Biochemist: Our starting design is a 78-residue minibinder against a fibronectin type-III domain of the human receptor tyrosine kinase Tie-1.

The target sequence is: PPVPLAAPRLLTKQSRQLVVSPLVSFSGDGPISTVRLHYRPQDSTMDWSTIVVDPSENVTLMNLRPKTGYSVRVQLSRPGEGGEGAWGPPTLMTTDCPEP

The starting binder is: SSFKKLSEKEQIREVNRIFKAMDKIVEEAEKEGMSIDEIADKYAKRFSKKFKNYKGVRYDKNVFKNAIKNAKEARKEQ

Folding the sequences together gives this model.
């Protein structure tokens, strides 16, 4: 199964949105068929939110809290049963301050 | 109901529309006395079901549940 070697990359931030590039370098066998992306506020008791996307797609995390650090990580999967890999390292992505 | 493949731009537009509707839904449900947990449970199930059949992009119910809670918190901080 694929093992992510990096955290996902932040492309754009706004006060309540983050645009993220989910595919990261990995060790192990490919090809990668799907990516699962987890996110939640860094010091939150909220359950992880999960989005499942194709590896070629950017992901927009919507309706977030402003001025809030989010922990974000990905899991890569190969096609077929048993293709899910381990979760990769998280990174902190912070939304902008509220708009006036 | 038929299955439909959306482009990335169309998916973003549709998700934005739904999250914008969540802010309004929370406002009106609070006026009617619903707790935020009741609102989140009701609408997270509905929205998760709506997106279950789209290929290539799936949102778990926590995406919608947390978005609803975030909408309430964002209004307090404005």
């Amino acid at each position: 199964p694929p093992v992510p070697l990096a955290a996902p990359r932040l492309l754009t931030k706004q006060s309540r949105q983050l645009v993220v590039s989910p595919l990261v370098s990995f060790s192990g066998d490919g090809p990668i068929s799907t990516v699962r992306l987890h996110y939640r506020p860094q010091d939150s008791t909220m359950d992880w939110s999960t989005i499942v996307v194709d590896p070629s797609e950017n992901v927009t995390l919507m309706n977030l809290r402003p001025k809030t650090g989010y922990s974000v990580r990905v899991q890569l999967s190969r096609p077929g049963e048993g293709g899910e890999g381990a979760w990769g390292p998280p990174t902190l992505m912070t939304t902008d301050c509220p708009e006036p | 109901s038929s299955f439909k493949k959306l482009s990335e731009k169309e998916q973003i537009r549709e998700v934005n529309r739904i999250f914008k509707a969540m802010d309004k839904i929370v406002e009106e449900a609070e006026k009617e006395g619903m707790s935020i947990d009741e609102i989140a449970d009701k609408y997270a199930k509905r929205f998760s079901k709506k997106f279950k059949n789209y290929k290539g992009v799936r949102y778990d119910k926590n995406v919608f549940k947390n978005a609803i809670k975030n909408a309430k918190e964002a209004r307090k901080e404005q």

How does it sit?

Structural biologist: Every structure and binding outcome here is computed, not measured. The binder's short strand and flanking loops pair with the target backbone at Thr50, Val52 and Asp54. On binder helix 1, Val15 and Phe19 rest on target Met62, and Asp23 forms a salt bridge with target Arg16. Helix 3 runs past target Ser49, Asn63 and Arg65. Each mutant is compared with the template, the leading design at that point.

Biochemist: What's the binding verdict on E77D?

Structural biologist: Indifferent: no real change is predicted. Glu77, on binder helix 3, forms a salt bridge with target Arg65, while the shorter aspartate finds no lasting partner. That bridge seems to contribute little. The template keeps glutamate.

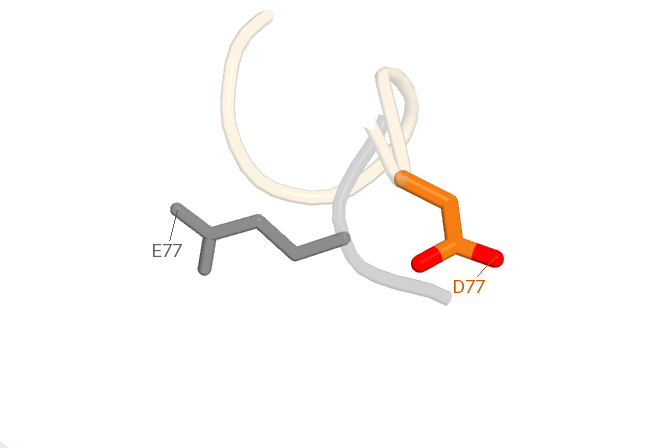
E77D is overlaid on the new pose, old side chain gray and new orange, with no target residue (otherwise blue) near enough to draw. The close-ups each come from a single predicted structure, whose polar contacts are dashed; the discussion ignores those that don't recur across predictions.

Biochemist: Tell me whether A67L leaves binding better or worse than the template's.

Structural biologist: Far worse, by prediction. Ala67, on binder helix 3, lies against target Asn63. With leucine the binder has no reliable placement, so there are no new contacts to read, but the spot probably lacks room for it. Alanine stays.

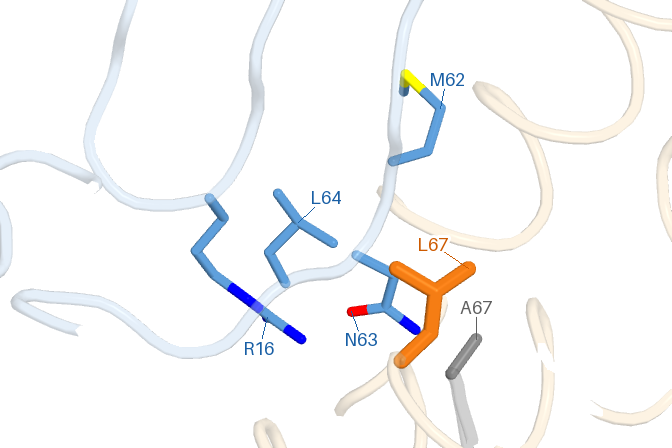
A67L is laid onto the earlier pose beside target Arg16, Met62, Asn63 and Leu64.

Biochemist: For F19N, which way does binding move, if at all?

Structural biologist: Upward: predicted binding improves. Phe19, on binder helix 1, leans on target Met62 and Asn63. Asparagine still touches Asn63 and also hydrogen-bonds to its backbone, suggesting that a compact amide suits this polar patch. Along the helix, binder Glu8 gains a hydrogen bond to target Thr12, and binder Ile12 gains contacts with target Gln14 and Gln17. This mutant becomes the template.

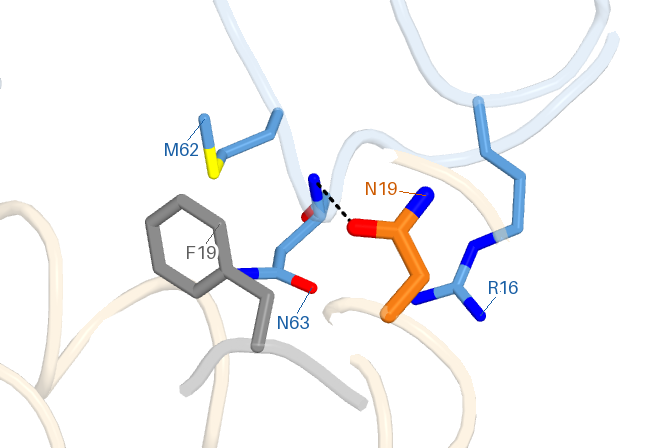
F19N is shown with target Arg16, Met62 and Asn63.

Biochemist: Does V57Q make this a better binder?

Structural biologist: No, it's predicted to be no different. Val57, on the binder strand, touches target Val53. Glutamine instead reaches target Ile51, Val59 and Thr60, hydrogen-bonding to the Thr60 backbone. The exchange appears even, and valine stays.

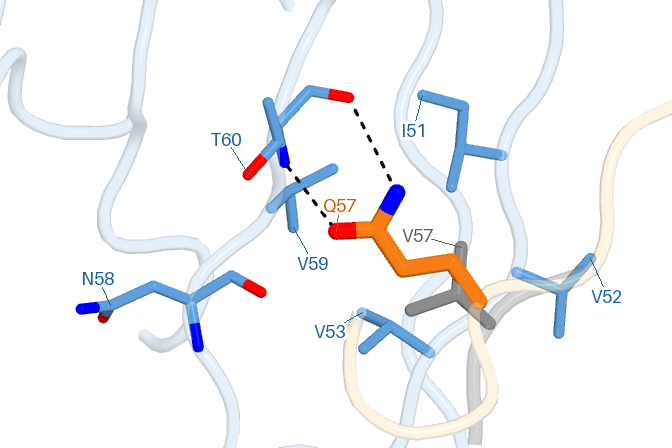
V57Q is shown with target Ile51, Val53, Val59 and Thr60.

Biochemist: What's the verdict on N70E?

Structural biologist: Indifferent: computed binding holds level. Asn70, on binder helix 3, hydrogen-bonds to target Arg65 and the Asn63 backbone. Glutamate remains against Arg65 but bonds to target Tyr70 instead, while binder Asp60 loses its hydrogen bonds to target Thr50. The new bond may offset some of the losses. Asparagine stays.

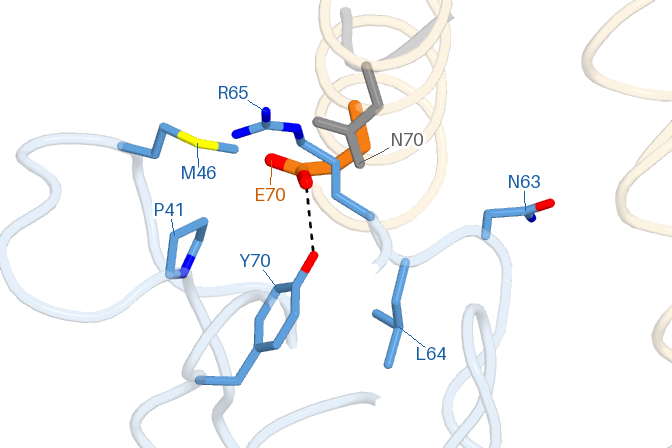
N70E is shown with target Asn63, Arg65 and Tyr70.

Biochemist: Does D23R leave binding better or worse?

Structural biologist: Much worse, the prediction says. The change removes the salt bridge from binder Asp23 to target Arg16, and no dependable complex emerges. Facing one positive charge with another plausibly adds repulsion. The template keeps aspartate.

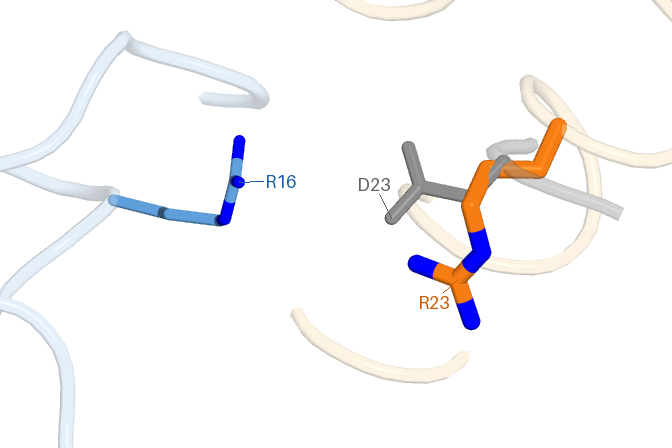
D23R is shown with target Arg16.

Biochemist: For N19Y, indicate the direction of any shift in binding.

Structural biologist: Downward: predicted binding deteriorates sharply. Binder Asn19 bonds to the backbone of target Asn63, whereas the tyrosine mutant cannot be placed with confidence. I infer that the large ring cannot stand in for the small amide. Asparagine stays.

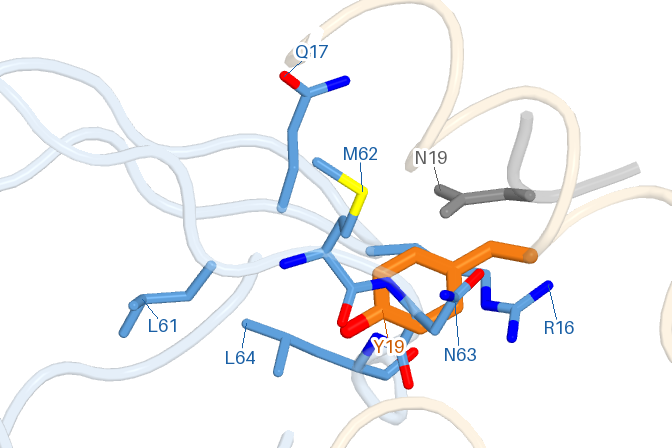
N19Y is laid onto the earlier pose near target Arg16, Gln17, Met62 and Asn63.

Biochemist: Does Y59I make a better binder?

Structural biologist: No, modelled binding is about the same. Tyr59, on the binder strand, rests on target Ile51, while isoleucine only grazes target Thr50. Binder Val57 takes up contact with Ile51, and binder Ala74 meets target Arg16, which may compensate. Tyrosine stays.

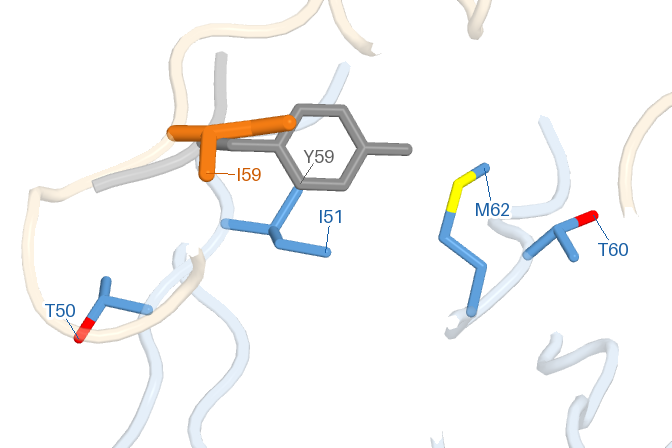
Y59I is shown with target Thr50, Ile51, Thr60 and Met62.

Biochemist: What's the binding verdict on I18V?

Structural biologist: Indifferent: no real change is expected. Both side chains reach from binder helix 1 to target Met62, so isoleucine's extra carbon looks dispensable. The template is unchanged.

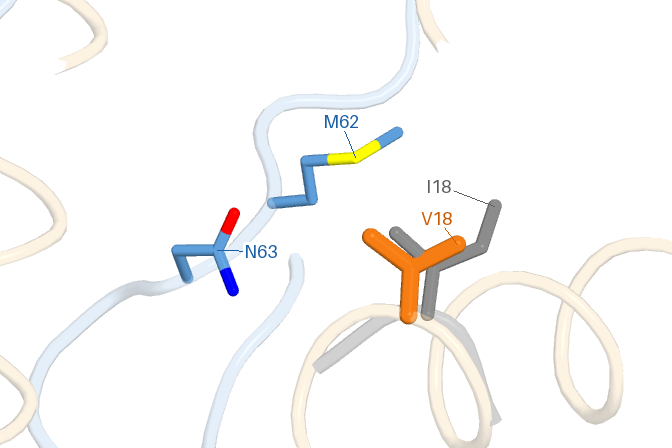
I18V is shown with target Met62 and Asn63.

Biochemist: Tell me whether E8M binds better or worse than the template.

Structural biologist: Neither; predicted binding looks about equal. Glu8, on binder helix 1, hydrogen-bonds to target Thr12, whereas methionine merely brushes target Leu11, Thr12, Val19 and Asn58. Binder Asp60 also loses a bond to target Thr50. Neither bond appears essential, and glutamate stays.

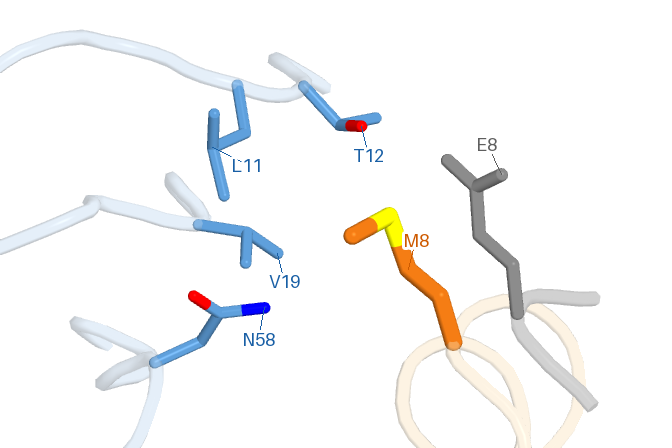
E8M is shown with target Leu11, Thr12, Val19 and Asn58.

Biochemist: Which way, if any, does V15E move binding?

Structural biologist: Downward, and steeply, in the prediction. Val15, on binder helix 1, nestles against target Gln17, Thr60 and Met62. Glutamate keeps those neighbours and hydrogen-bonds to Gln17 and Thr60, but binder Glu8 and Ile12 lose their holds on target Thr12 and Gln17, respectively. Stripping water from a charge here probably costs more than the new bonds repay. Valine stays.

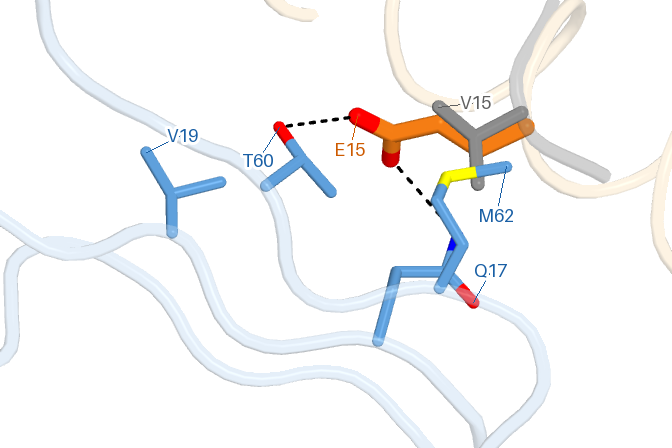
V15E is shown with target Gln17, Val19, Thr60 and Met62.

Biochemist: Does D23S make this a better binder?

Structural biologist: No, a far worse one by prediction. Serine cannot replace binder Asp23 in the salt bridge with target Arg16, and the binding arrangement becomes uncertain. Since a small neutral residue suffers as arginine does, the missing negative charge is the likely common cause. Aspartate stays.

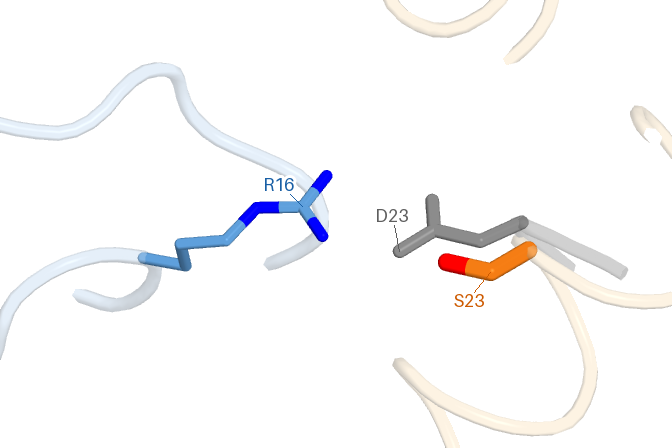
D23S is laid onto the earlier pose beside target Arg16.

Biochemist: What's the verdict on N16D?

Structural biologist: Indifferent: computed binding is much the same. Asn16, on binder helix 1, hydrogen-bonds to target Gln17, and so does aspartate, so either polar group seems to serve. Binder Asn70 also settles against target Asn63. The change isn't carried forward.

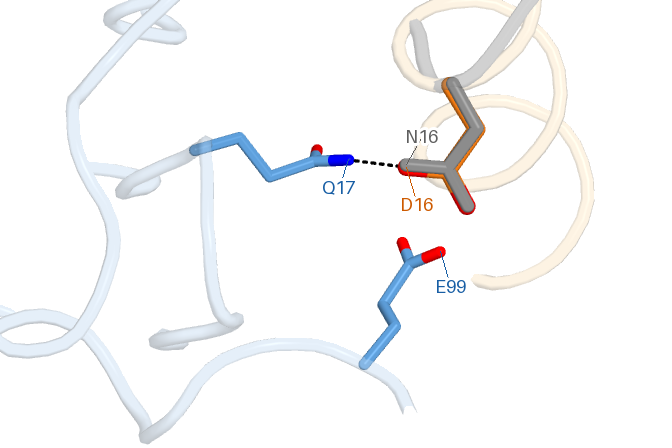
N16D is shown with target Gln17 and Glu99.

Biochemist: Does V15N leave binding better or worse?

Structural biologist: Worse, as modelled. Asparagine hydrogen-bonds to target Gln17 and still touches Met62, but gives up valine's packing against Gln17 and Thr60. Other contacts shift both ways, with binder Ile12 leaving target Gln14. Together with V15E, this suggests that nonpolar fit matters more here than hydrogen bonding. Valine stays.

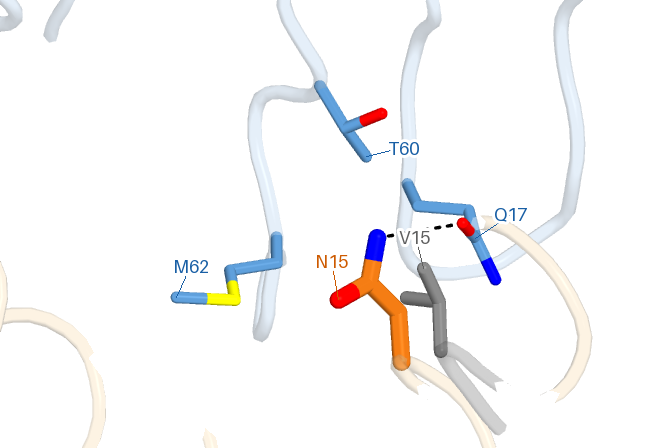
V15N is shown with target Gln17, Thr60 and Met62.

Biochemist: For D60E, indicate the direction of any shift.

Structural biologist: Upward: binding is predicted to improve. Asp60, in the loop after the binder strand, concentrates its contacts on target Thr50. Glutamate drops the side-chain hydrogen bonds but keeps the backbone pairing and packing, and also reaches target Val52. Binder Gly56, Tyr59 and Asn62 gain bonds to the target backbone at Asp54, Thr60 and Thr50, respectively. The longer side chain may let this whole segment seat better. This becomes the template.

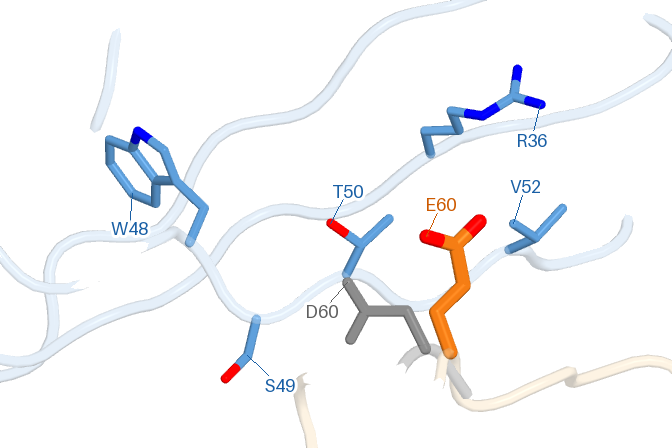
D60E is shown with target Arg36, Trp48, Thr50 and Val52.

Biochemist: Does N19Y make a better binder on this template?

Structural biologist: No, it's predicted to make a far worse one. Binder Asn19 now bonds to the backbones of target Arg16 and Asn63. Tyrosine touches both residues and hydrogen-bonds to Arg16, but those backbone bonds vanish, as does the salt bridge from binder Asp23. The ring may disturb the arrangement around target Arg16. Asparagine stays.

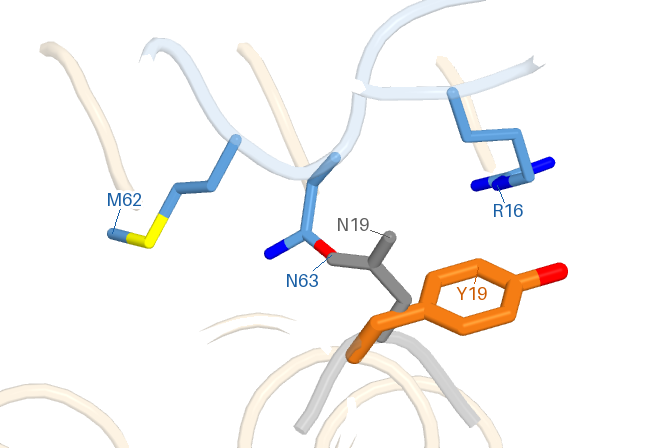
N19Y is shown with target Arg16, Met62 and Asn63.

Biochemist: What's the binding verdict on I18M?

Structural biologist: Indifferent: expected binding hardly moves. Binder Ile18 lies on target Met62, while methionine just skims target Asn63. Binder Phe47 comes into contact with Met62, perhaps covering the loss. Isoleucine stays.

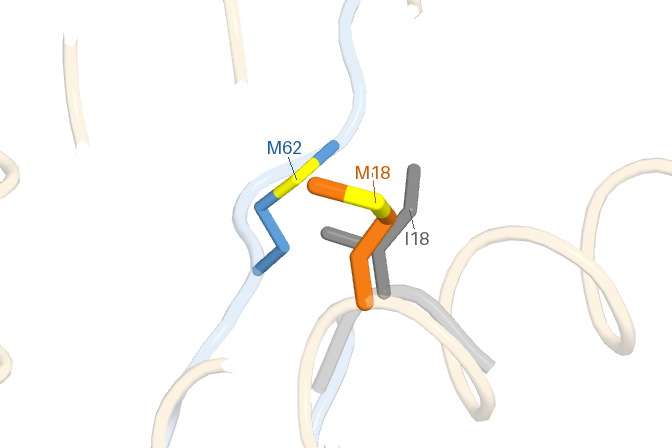
I18M is shown with target Met62.

Biochemist: Tell me whether A74I leaves binding better or worse.

Structural biologist: Better, by prediction. Ala74, on binder helix 3, has no consistent contact with the target, whereas isoleucine reaches target Arg16 and Pro66. It plausibly fills a gap beside the proline ring and arginine's hydrocarbon stem. Binder Asn70 gains a bond to the backbone of target Asn63, although binder Val57 and Asn62 lose contacts. The change is kept.

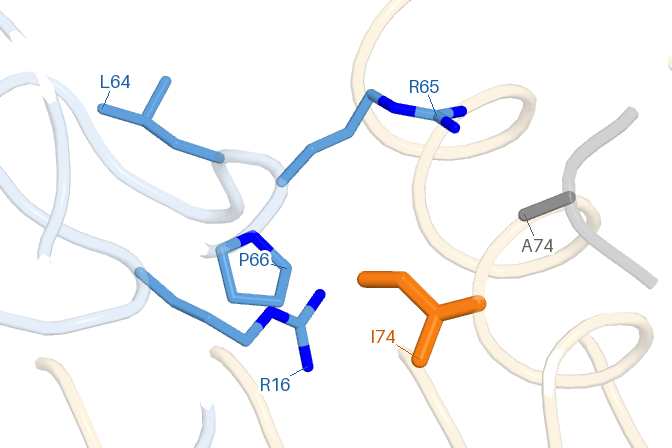
A74I is overlaid on the new pose with target Arg16, Leu64, Arg65 and Pro66.

Biochemist: Which design comes out best overall?

Structural biologist: F19N+D60E+A74I. Its predicted binding is far better than the starting design's, and its interface is modelled with confidence.

Its sequence is: SSFKKLSEKEQIREVNRINKAMDKIVEEAEKEGMSIDEIADKYAKRFSKKFKNYKGVRYEKNVFKNAIKNAKEIRKEQ

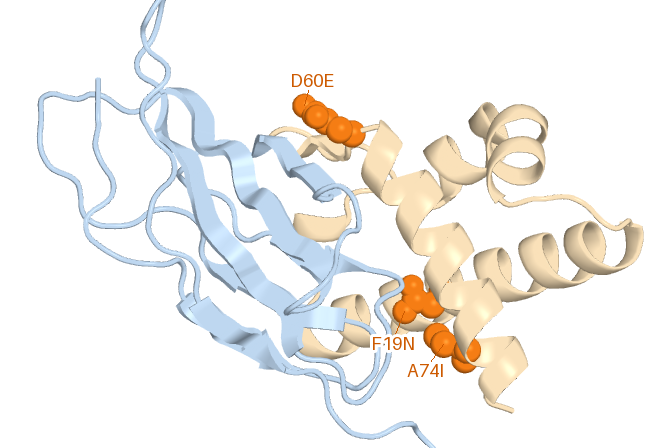
The final complex has the target in pale blue and the binder in pale orange, with the F19N+D60E+A74I side chains as orange spheres.

Biochemist: So what does this target want from a binder?

Structural biologist: The predictions favor backbone pairing from binder positions 56, 58 and 60 to target Asp54, Val52 and Thr50, with glutamate preferred over aspartate at 60. On helix 1, they favor a small nonpolar Val15 against target Gln17, Thr60 and Met62, a compact Asn19 bonding to the target backbone, and a negative Asp23 facing target Arg16. On helix 3, they favor a tiny Ala67 beside target Asn63 and a larger hydrophobic Ile74 against target Arg16 and Pro66.

Binder positions 8, 16, 18, 57, 59, 70 and 77 tolerate the changes tried, without predicted gain. The predictions argue against polar or charged replacements at 15, aromatic rings at 19, losing the acid at 23, and leucine's bulk at 67.